Mutating a nanobody against a SUI1 family protein

The target was a translation initiation factor SUI1 family protein from Parabasalia, possibly a single domain of it.

Target sequence: MSADPFKDADLPEDPFDDKDDPTVGVISEPVNEVHIRIQQRNGKKCLTLVQGLPPKLNLKKVMQYFKKNFCCNGTIVEDDAAGRVLQLTGDQRKVIADFLINEKICRKEQVKIHGVL

Starting nanobody, numbered sequentially rather than by an antibody scheme: EVQLVESGGGTVQPGGSLRLSCEVSGTDISNAISGWDRQAPGKQRELVATIFSSGTTNYADSVKGRFAISRDKDKNTVYLEMNNLKPEDTAVYYCDVIPLREFYDDSPDSWGQGTQVTVSS

Folding the sequences together gives this model.
């Protein structure tokens, strides 16, 4: 507000913030985060849930790789609210995070591991 | 199309060493996950070693400290150094190379024919 009343004061529309900039058609939704969670099942077993994987990723191929290399079972679930979710038996959080980061599918800061150890 | 040519198998005595090679064509192993599986008669196929595109490695507990996976990017070749071999290491060893782009399409998996390793006195 300064001398010029609109001097960008905040252009309340200070545009950076106002325009979650969907660059090159990219929407400002948080699709760039991957969330890896534990869900307790009945008894002492758990599931690992993976949400937010890149849309271009072939989840069938990724699930095949996980089952073979982590000695687990799993399924792909599509949810209207959560999108595509991988469910794997057991606690596979570390090995999944390591895979995504080591293969440069995700940057480390994109991978959010949840749950108490 | 990925093609794999495995070699280096053979018969050795317990405590011996072998080096398996997997020559890869159709993809750049710098952009692939590479590894070795093995299958002994009457047993399920077992993952032995993996080298990720980053160069990070992982091993089955049964071979840690004895086996080493590596690659030569200039020759586009994946290796498995096997030391202190034991009779239980007897199996057909298979190279596995998964280009990272396969996680983005429906390409079929590729496997080699395998190379026999026999450890016997």
């Amino acid at each position: 507000m300064s001398a010029d009343p609109f001097k960008d004061a905040d252009l309340p529309e200070d545009p950076f913030d106002d325009k979650d900039d969907p660059t090159v058609g990219v929407i400002s939704e948080p699709v760039n985060e991957v969330h890896i969670r534990i869900q307790q099942r009945n008894g002492k077993k758990c599931l690992t849930l993976v949400q937010g994987l890149p849309p271009k990723l072939n989840l069938k191929k990724v699930m095949q790789y996980f089952k073979k290399n982590f000695c687990c079972n799993g399924t792909i679930v599509e949810d209207d609210a959560a999108g595509r979710v991988l469910q794997l038996t057991g606690d596979q959080r570390k090995v999944i995070a390591d895979f995504l980061i080591n293969e440069k599918i995700c940057r480390k800061e994109q991978v959010k591991i949840h749950g108490v150890l | 199309e990925v093609q794999l040519v495995e070699s280096g198998g053979g018969t050795v005595q317990p405590g011996g060493s072998l080096r398996l090679s997997c020559e890869v064509s159709g993809t750049d192993i710098s952009n692939a996950i590479s590894g070795w599986d093995r299958q002994a008669p009457g047993k399920q196929r077992e993952l032995v070693a993996t080298i990720f595109s980053s160069g990070t490695t992982n091993y089955a507990d049964s071979v840690k400290g004895r086996f080493a996976i590596s690659r030569d990017k200039d020759k586009n070749t994946v290796y498995l150094e096997m030391n202190n071999l034991k009779p239980e290491d007897t199996a057909v060893y298979y190279c596995d190379v998964i280009p990272l782009r396969e996680f983005y399409d429906d390409s079929p998996d590729s496997w080699g024919q395998g190379t026999q390793v026999t450890v016997s006195s």

Every structure and outcome described here was computed, and no binding was measured in the laboratory.

The first variant carried F103L in CDR3 and ranked worse than the starting nanobody, which remained the template (the best design so far). The binder's Phe103 had rested against target Lys61, Val62, Tyr65 and Phe99, while its backbone hydrogen-bonded to that of target Asn58. With leucine, no reliable placement of the binder emerged. The smaller side chain probably filled this largely hydrophobic site less well.

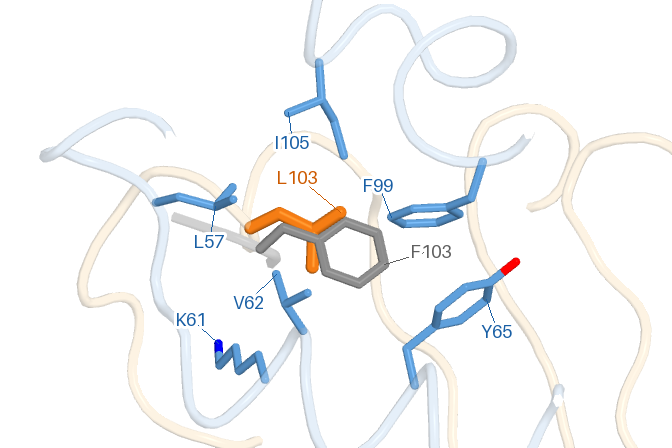
F103L among target Leu57, Lys61, Val62, Tyr65, Phe99 and Ile105, with the old side chain gray, the new one orange and target residues blue. The close-ups each come from a single predicted structure, whose polar contacts are dashed; the description keeps to bonds found in a majority of the models.

F52W in CDR2, combined with E102D and Y104M in CDR3, ranked better and became the template. Where the binder's Phe52 had touched target Asn102 and Glu103, tryptophan also reached Asp98 and Phe99 and hydrogen-bonded to Tyr65. The shorter binder Asp102 gave up a salt bridge to target Lys61, and Met104 kept the tyrosine's contacts with target Lys56 and Leu57. Binder Ser54 gained hydrogen bonds to target Glu103, while binder Ile33 lost touch with it. Tryptophan's larger ring and NH donor offered a plausible explanation, but no mutation was tested separately.

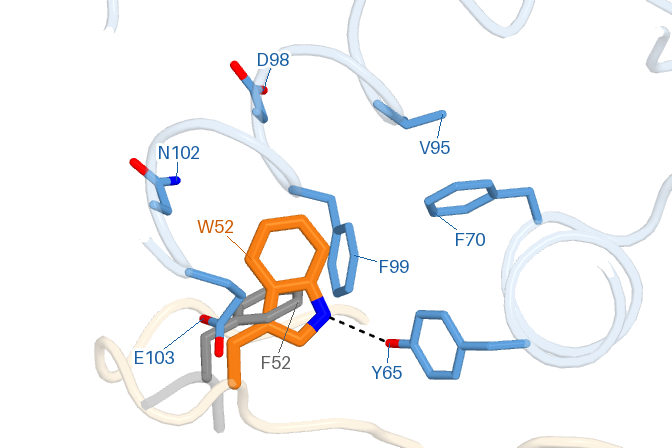
F52W beside target Tyr65, Phe70, Val95, Asp98, Phe99, Asn102 and Glu103.

With S54N in CDR2, predicted binding was far weaker. The binder's Ser54 had sat against target Asn102 and bonded to Glu103 through both backbone and hydroxyl, whereas the variant could not be placed with confidence. Asparagine can also form hydrogen bonds, so the likelier problem was its extra bulk close to the target helix.

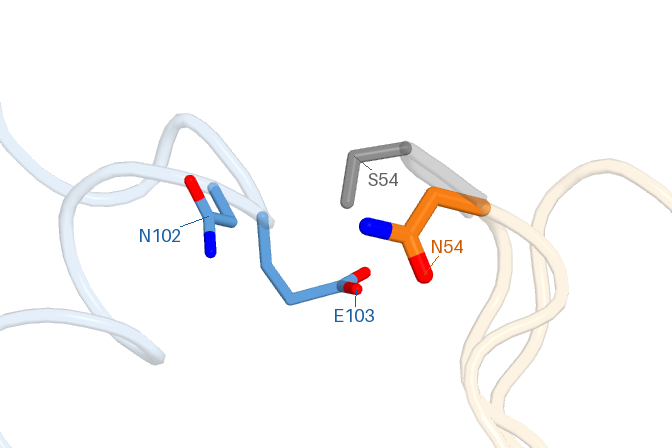
S54N next to target Asn102 and Glu103.

The CDR3 combination of F103I, D106S and S107G came out far behind in the prediction. It removed the binder's Phe103 ring, changed the Asp106 that hydrogen-bonded to target Asn58, and put flexible glycine where the Ser107 backbone had bonded to target Lys61. No dependable complex resulted, and the effects could not be separated.

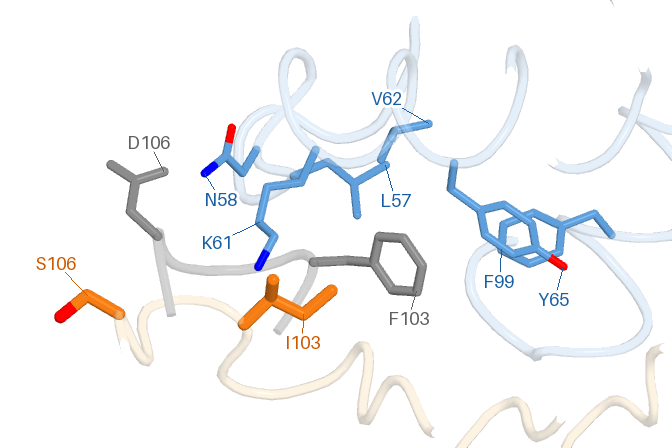
F103I and D106S near target Leu57, Asn58, Lys61, Val62, Tyr65 and Phe99, with the variant laid onto the earlier design's pose.

I33T, in CDR1, was expected to reduce affinity greatly. The binder's Ile33 had leaned on the rings of target Tyr65 and Phe99, and with threonine the binding mode became uncertain. Threonine keeps the branched shape but is smaller and carries a hydroxyl, which probably suited this aromatic surface poorly.

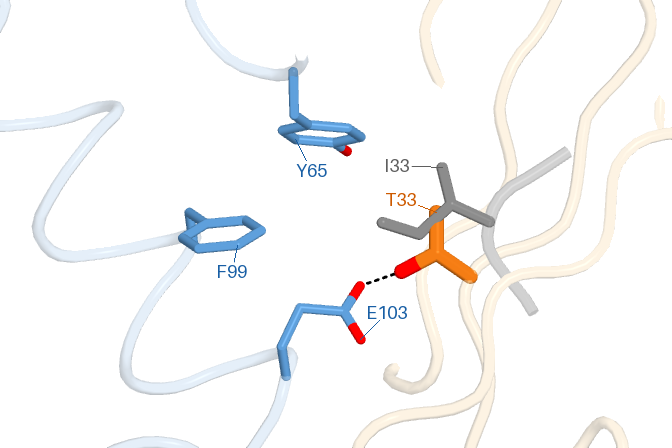
I33T with target Tyr65, Phe99 and Glu103.

A variant with W52V, S53H and S54Y in CDR2 ranked far worse. In the template, Trp52 had spanned target Tyr65, Asp98, Phe99, Asn102 and Glu103, and both serines had hydrogen-bonded to that glutamate. The variant had no convincing pose. Shrinking the large residue while enlarging both small ones presumably spoiled the fit of the loop.

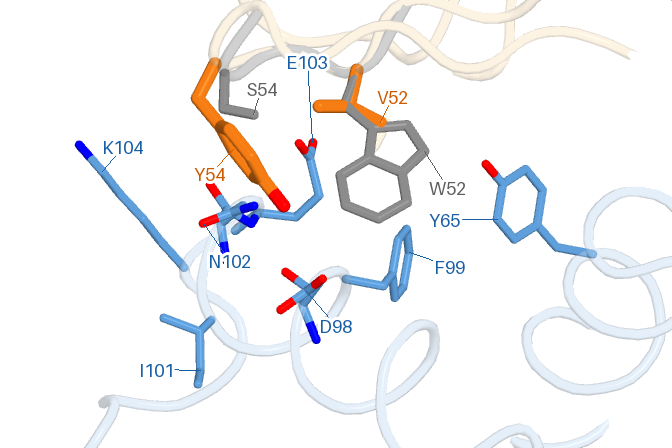
W52V and S54Y near target Tyr65, Asp98, Phe99, Asn102 and Glu103, with the variant superimposed on the earlier design's pose.

L100I in CDR3 was expected to enhance affinity, and it was carried into the template. The binder's Leu100 had only grazed target Glu103, but isoleucine settled against it. Further along the loop, the backbones of binder Asp102 and Asp105 gained hydrogen bonds to target Lys61, and Asp105 also formed a salt bridge with it. Moving the side-chain branch closer to the backbone may have improved both the local fit and the shape of CDR3.

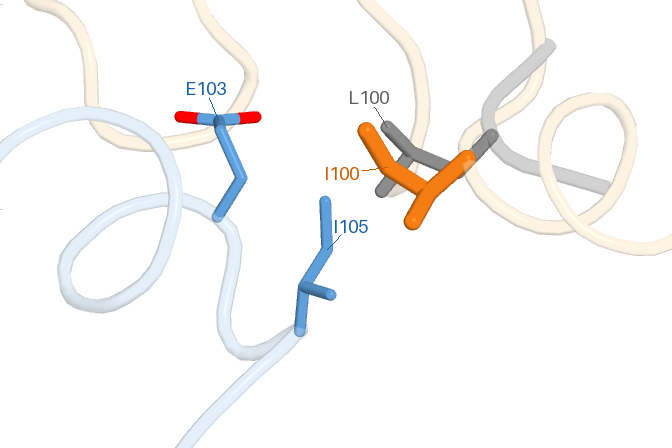
L100I beside target Glu103 and Ile105.

Together, I100P, F103L and D105T gave far weaker predicted binding and no trustworthy structure of the complex. They replaced the binder's isoleucine against target Glu103, its central aromatic ring, and the aspartate paired with target Lys61. Proline could also have distorted CDR3, so several causes were possible.

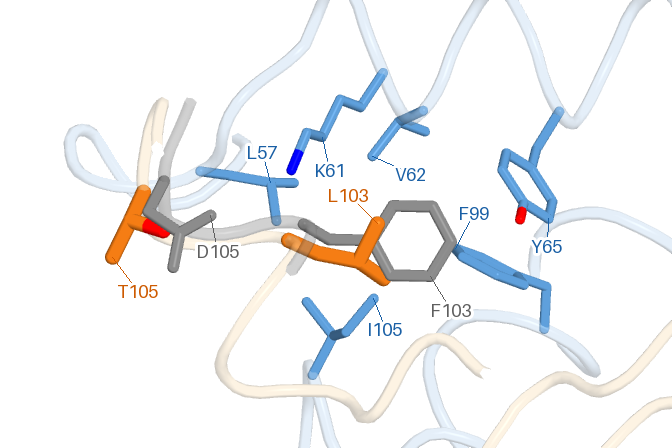
F103L and D105T near target Leu57, Lys61, Val62, Tyr65, Phe99 and Ile105.

M104Y restored the starting residue in CDR3 and came out ahead in the prediction, becoming the new template. Methionine and tyrosine both lay against Lys56 and Leu57 in a target loop, so the contacts alone did not explain the gain. A flat, rigid ring may have covered that loop better. The result also suggested that the earlier variant containing Y104M had improved despite that mutation.

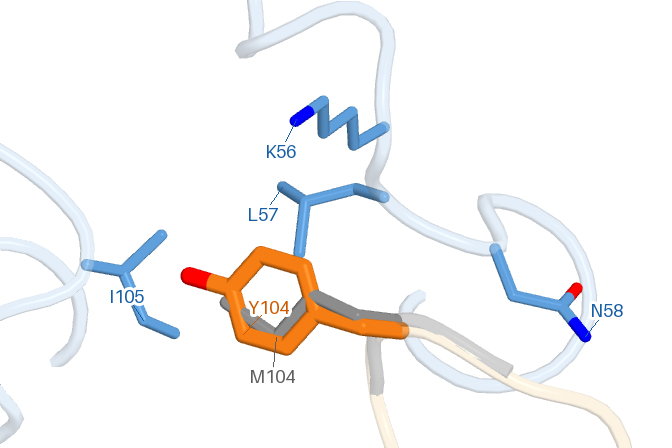
M104Y with target Lys56, Leu57, Asn58 and Ile105.

The variant combining S53W, F103L and D105L ranked far worse, and its position on the target was unresolved. The binder's Ser53 had hydrogen-bonded to target Glu103, Phe103 had filled the hydrophobic site, and the Asp105 backbone had bonded to target Asn58. Crowding in CDR2 may have compounded the loss of the ring in CDR3.

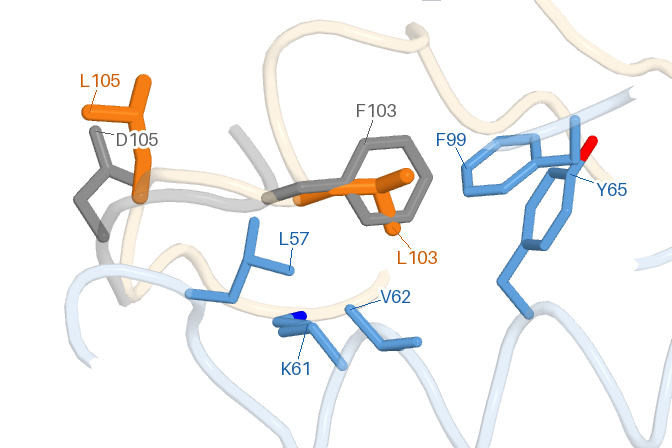
F103L and D105L near target Leu57, Lys61, Val62, Tyr65 and Phe99.

Predicted binding was weaker with I100Q. Glutamine exchanged the isoleucine's packing against target Glu103 for a hydrogen bond to that residue's backbone, and binder Ile33 regained contact there. However, binder Ser54 lost its side-chain bond to target Glu103, and binder Asp102 lost its backbone bond to target Lys61. The new hydrogen bond apparently did not make up for the fit that isoleucine provided.

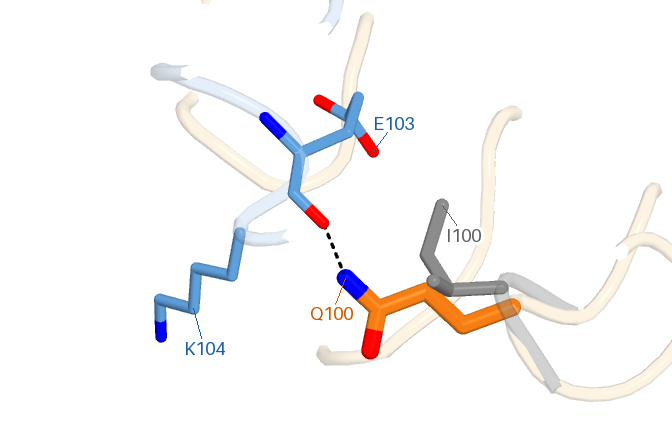
I100Q beside target Glu103 and Lys104.

S54A, D106G and S107V together ranked about the same as the template and were not kept. Binder Ala54 lacked the hydroxyl but retained the contact with target Asn102 and the backbone bond to Glu103. Binder Gly106 lost the hydrogen bond to target Asn58, while Val107 preserved the backbone bond to target Lys61. Binder Asp109 gained a salt bridge to that lysine as Asp102 and Asp105 lost backbone bonds to the target. Gains may have offset losses, but small size seemed to matter more than the hydroxyl at binder position 54.

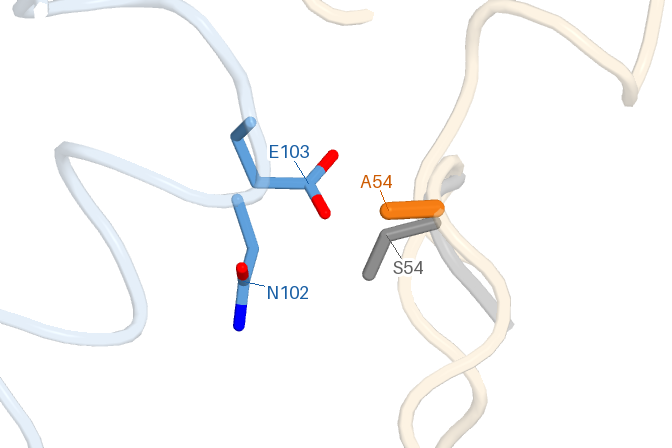
S54A next to target Asn102 and Glu103.

F103M came out far behind in the prediction. Methionine kept the backbone bond to target Asn58 and touched Val62 and Tyr65, but lost the ring's contacts with Lys61 and Phe99. Binder Ile98 also left target Tyr65, and binder Asp102 lost its bond to target Lys61. Hydrophobicity alone was evidently insufficient, and the broad ring may also have helped to position its neighbours.

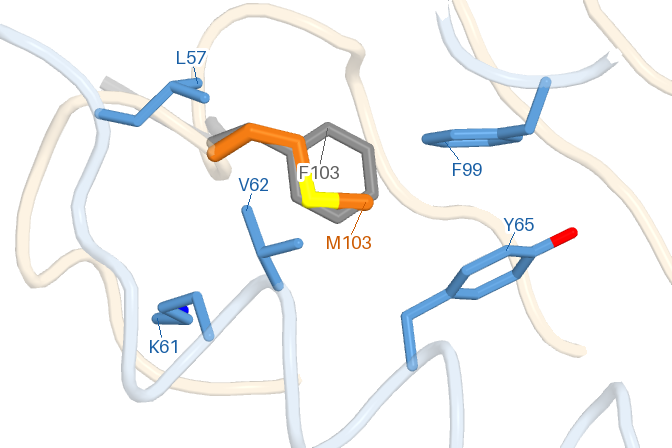
F103M among target Leu57, Lys61, Val62, Tyr65 and Phe99.

The CDR3 mutation I98Q was expected to reduce affinity. The binder's isoleucine had rested on target Tyr65, whereas glutamine made only marginal contact. A flexible, polar side chain was probably a poorer partner for that ring.

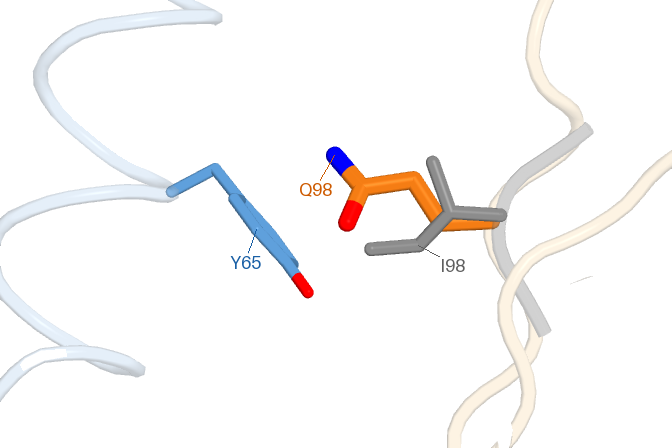
I98Q beside target Tyr65.

With F103G, the design ranked far worse. Glycine lost all of the ring's packing and the backbone bond to target Asn58, merely brushing Lys56 and Asn58, and the binder shifted. Its Leu47 left target Asn69 and its Trp52 left target Asp98, while its Ser54 rearranged around target Asn102 and Glu103 and its Ile98 met target Lys61. Such widespread changes suggested that the phenylalanine anchored the whole pose.

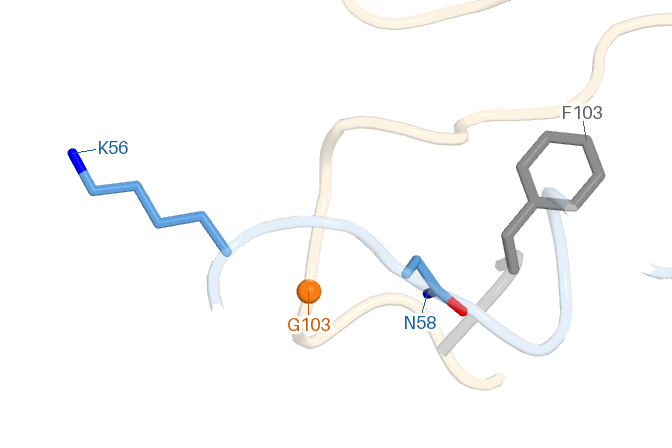
F103G near target Lys56 and Asn58, with the old binder laid onto the new pose.

Y104L made predicted binding far weaker. Leucine still touched target Lys56 and Leu57, and the only lost contact was the backbone bond from binder Asp102 to target Lys61, which hardly accounted for so large a drop. Since tyrosine outranked both methionine and leucine, an aromatic ring seemed to suit this position.

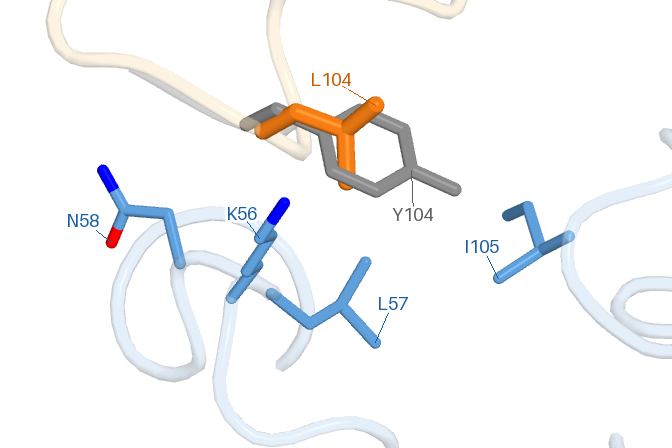
Y104L with target Lys56, Leu57, Asn58 and Ile105.

F103L, now made alone on the current template, again ranked worse. This time a pose could be interpreted: leucine retained the backbone bond to target Asn58 and the contacts with Val62 and Phe99, but no longer reached Lys61 or Tyr65. Binder Ile98 also lost contact with target Tyr65. Like methionine, leucine appeared to fill only part of the site.

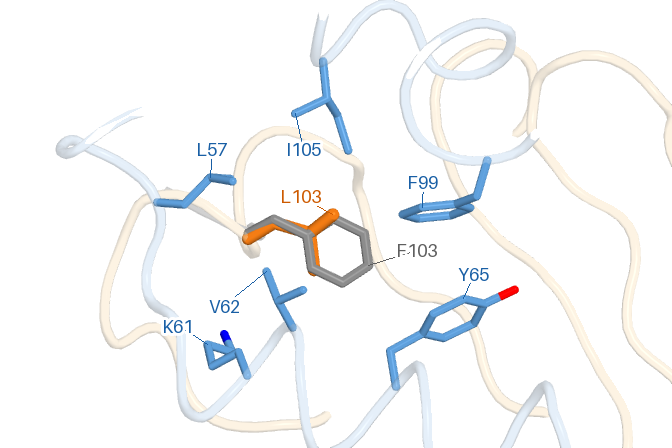
F103L among target Leu57, Lys61, Val62, Tyr65, Phe99 and Ile105.

S53D in CDR2 was expected to reduce affinity sharply. The binder's Ser53 had bonded to target Glu103 through both backbone and hydroxyl. Aspartate lost those bonds and placed a negative charge beside the glutamate, and binder Ser54 lost its backbone bond to it as well. Repulsion between the two acids was the likely cause.

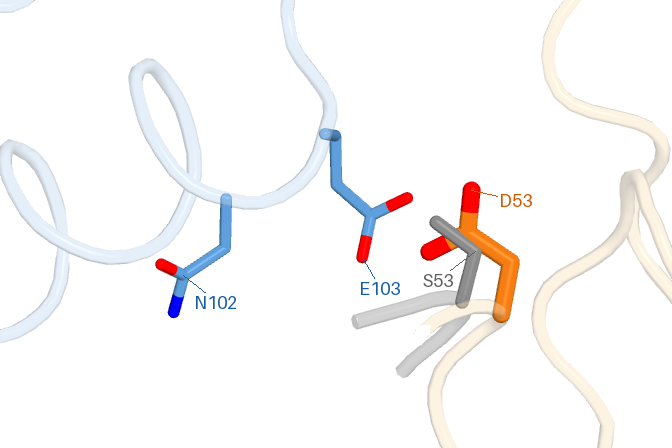
S53D next to target Asn102 and Glu103.

A variant with S54R, I98E and S107P came out far behind in the prediction, with no credible binding geometry. It enlarged the small binder residue beside target Asn102 and Glu103, put a charge in place of the isoleucine on target Tyr65, and constrained the backbone that had bonded to target Lys61. Any attraction between arginine and target Glu103 was not enough to rescue the combination.

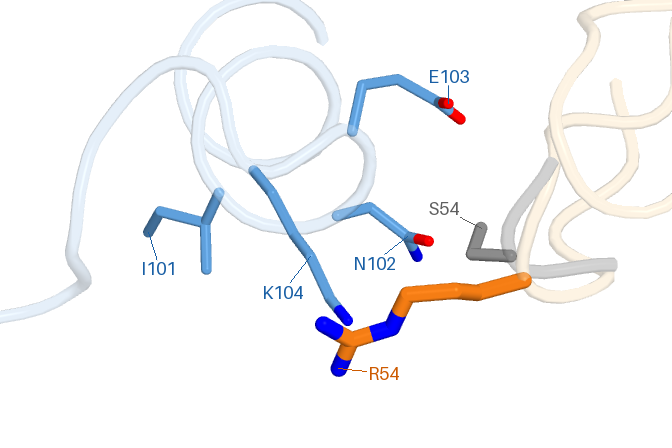
S54R near target Ile101, Asn102, Glu103 and Lys104.

The best design overall was the template reached with M104Y. It differed from the start by F52W, L100I and E102D, ranked far better, and had a confidently predicted interface.

Final sequence: EVQLVESGGGTVQPGGSLRLSCEVSGTDISNAISGWDRQAPGKQRELVATIWSSGTTNYADSVKGRFAISRDKDKNTVYLEMNNLKPEDTAVYYCDVIPIRDFYDDSPDSWGQGTQVTVSS

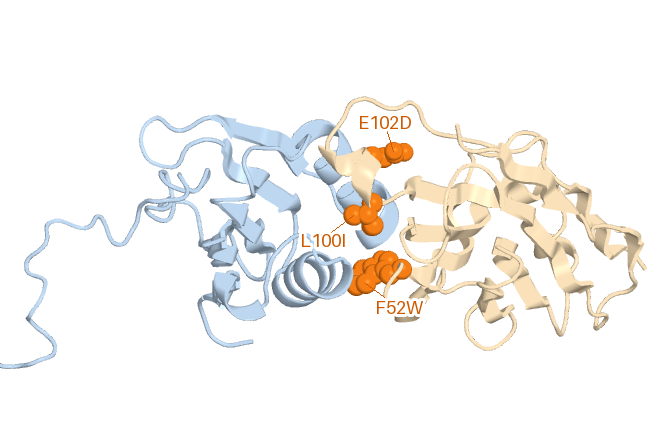
The final complex, with the target pale blue, the binder pale orange and the side chains that differ from the start shown as orange spheres.

The predictions favored a binder that covered the target's helical patch of Val62, Tyr65 and Phe99 with well-fitting hydrophobic side chains. Binder Phe103 was central, supported by Ile33 and Ile98. Trp52 extended this coverage and hydrogen-bonded to target Tyr65, although its benefit was never isolated. Tyrosine was preferred at binder position 104, against target Lys56 and Leu57, and isoleucine at position 100, against target Glu103.

Around this core, the predictions favored small, uncharged residues at binder positions 53 and 54 to hydrogen-bond with target Glu103, and a CDR3 backbone able to bond with target Asn58 and Lys61. Binder Asp37 and Asp96 formed salt bridges with target Lys68, but neither was varied. The changes to avoid were non-aromatic residues at binder positions 103 and 104, polar replacements at 33, 98 and 100, extra bulk at 54, and a negative charge at 53.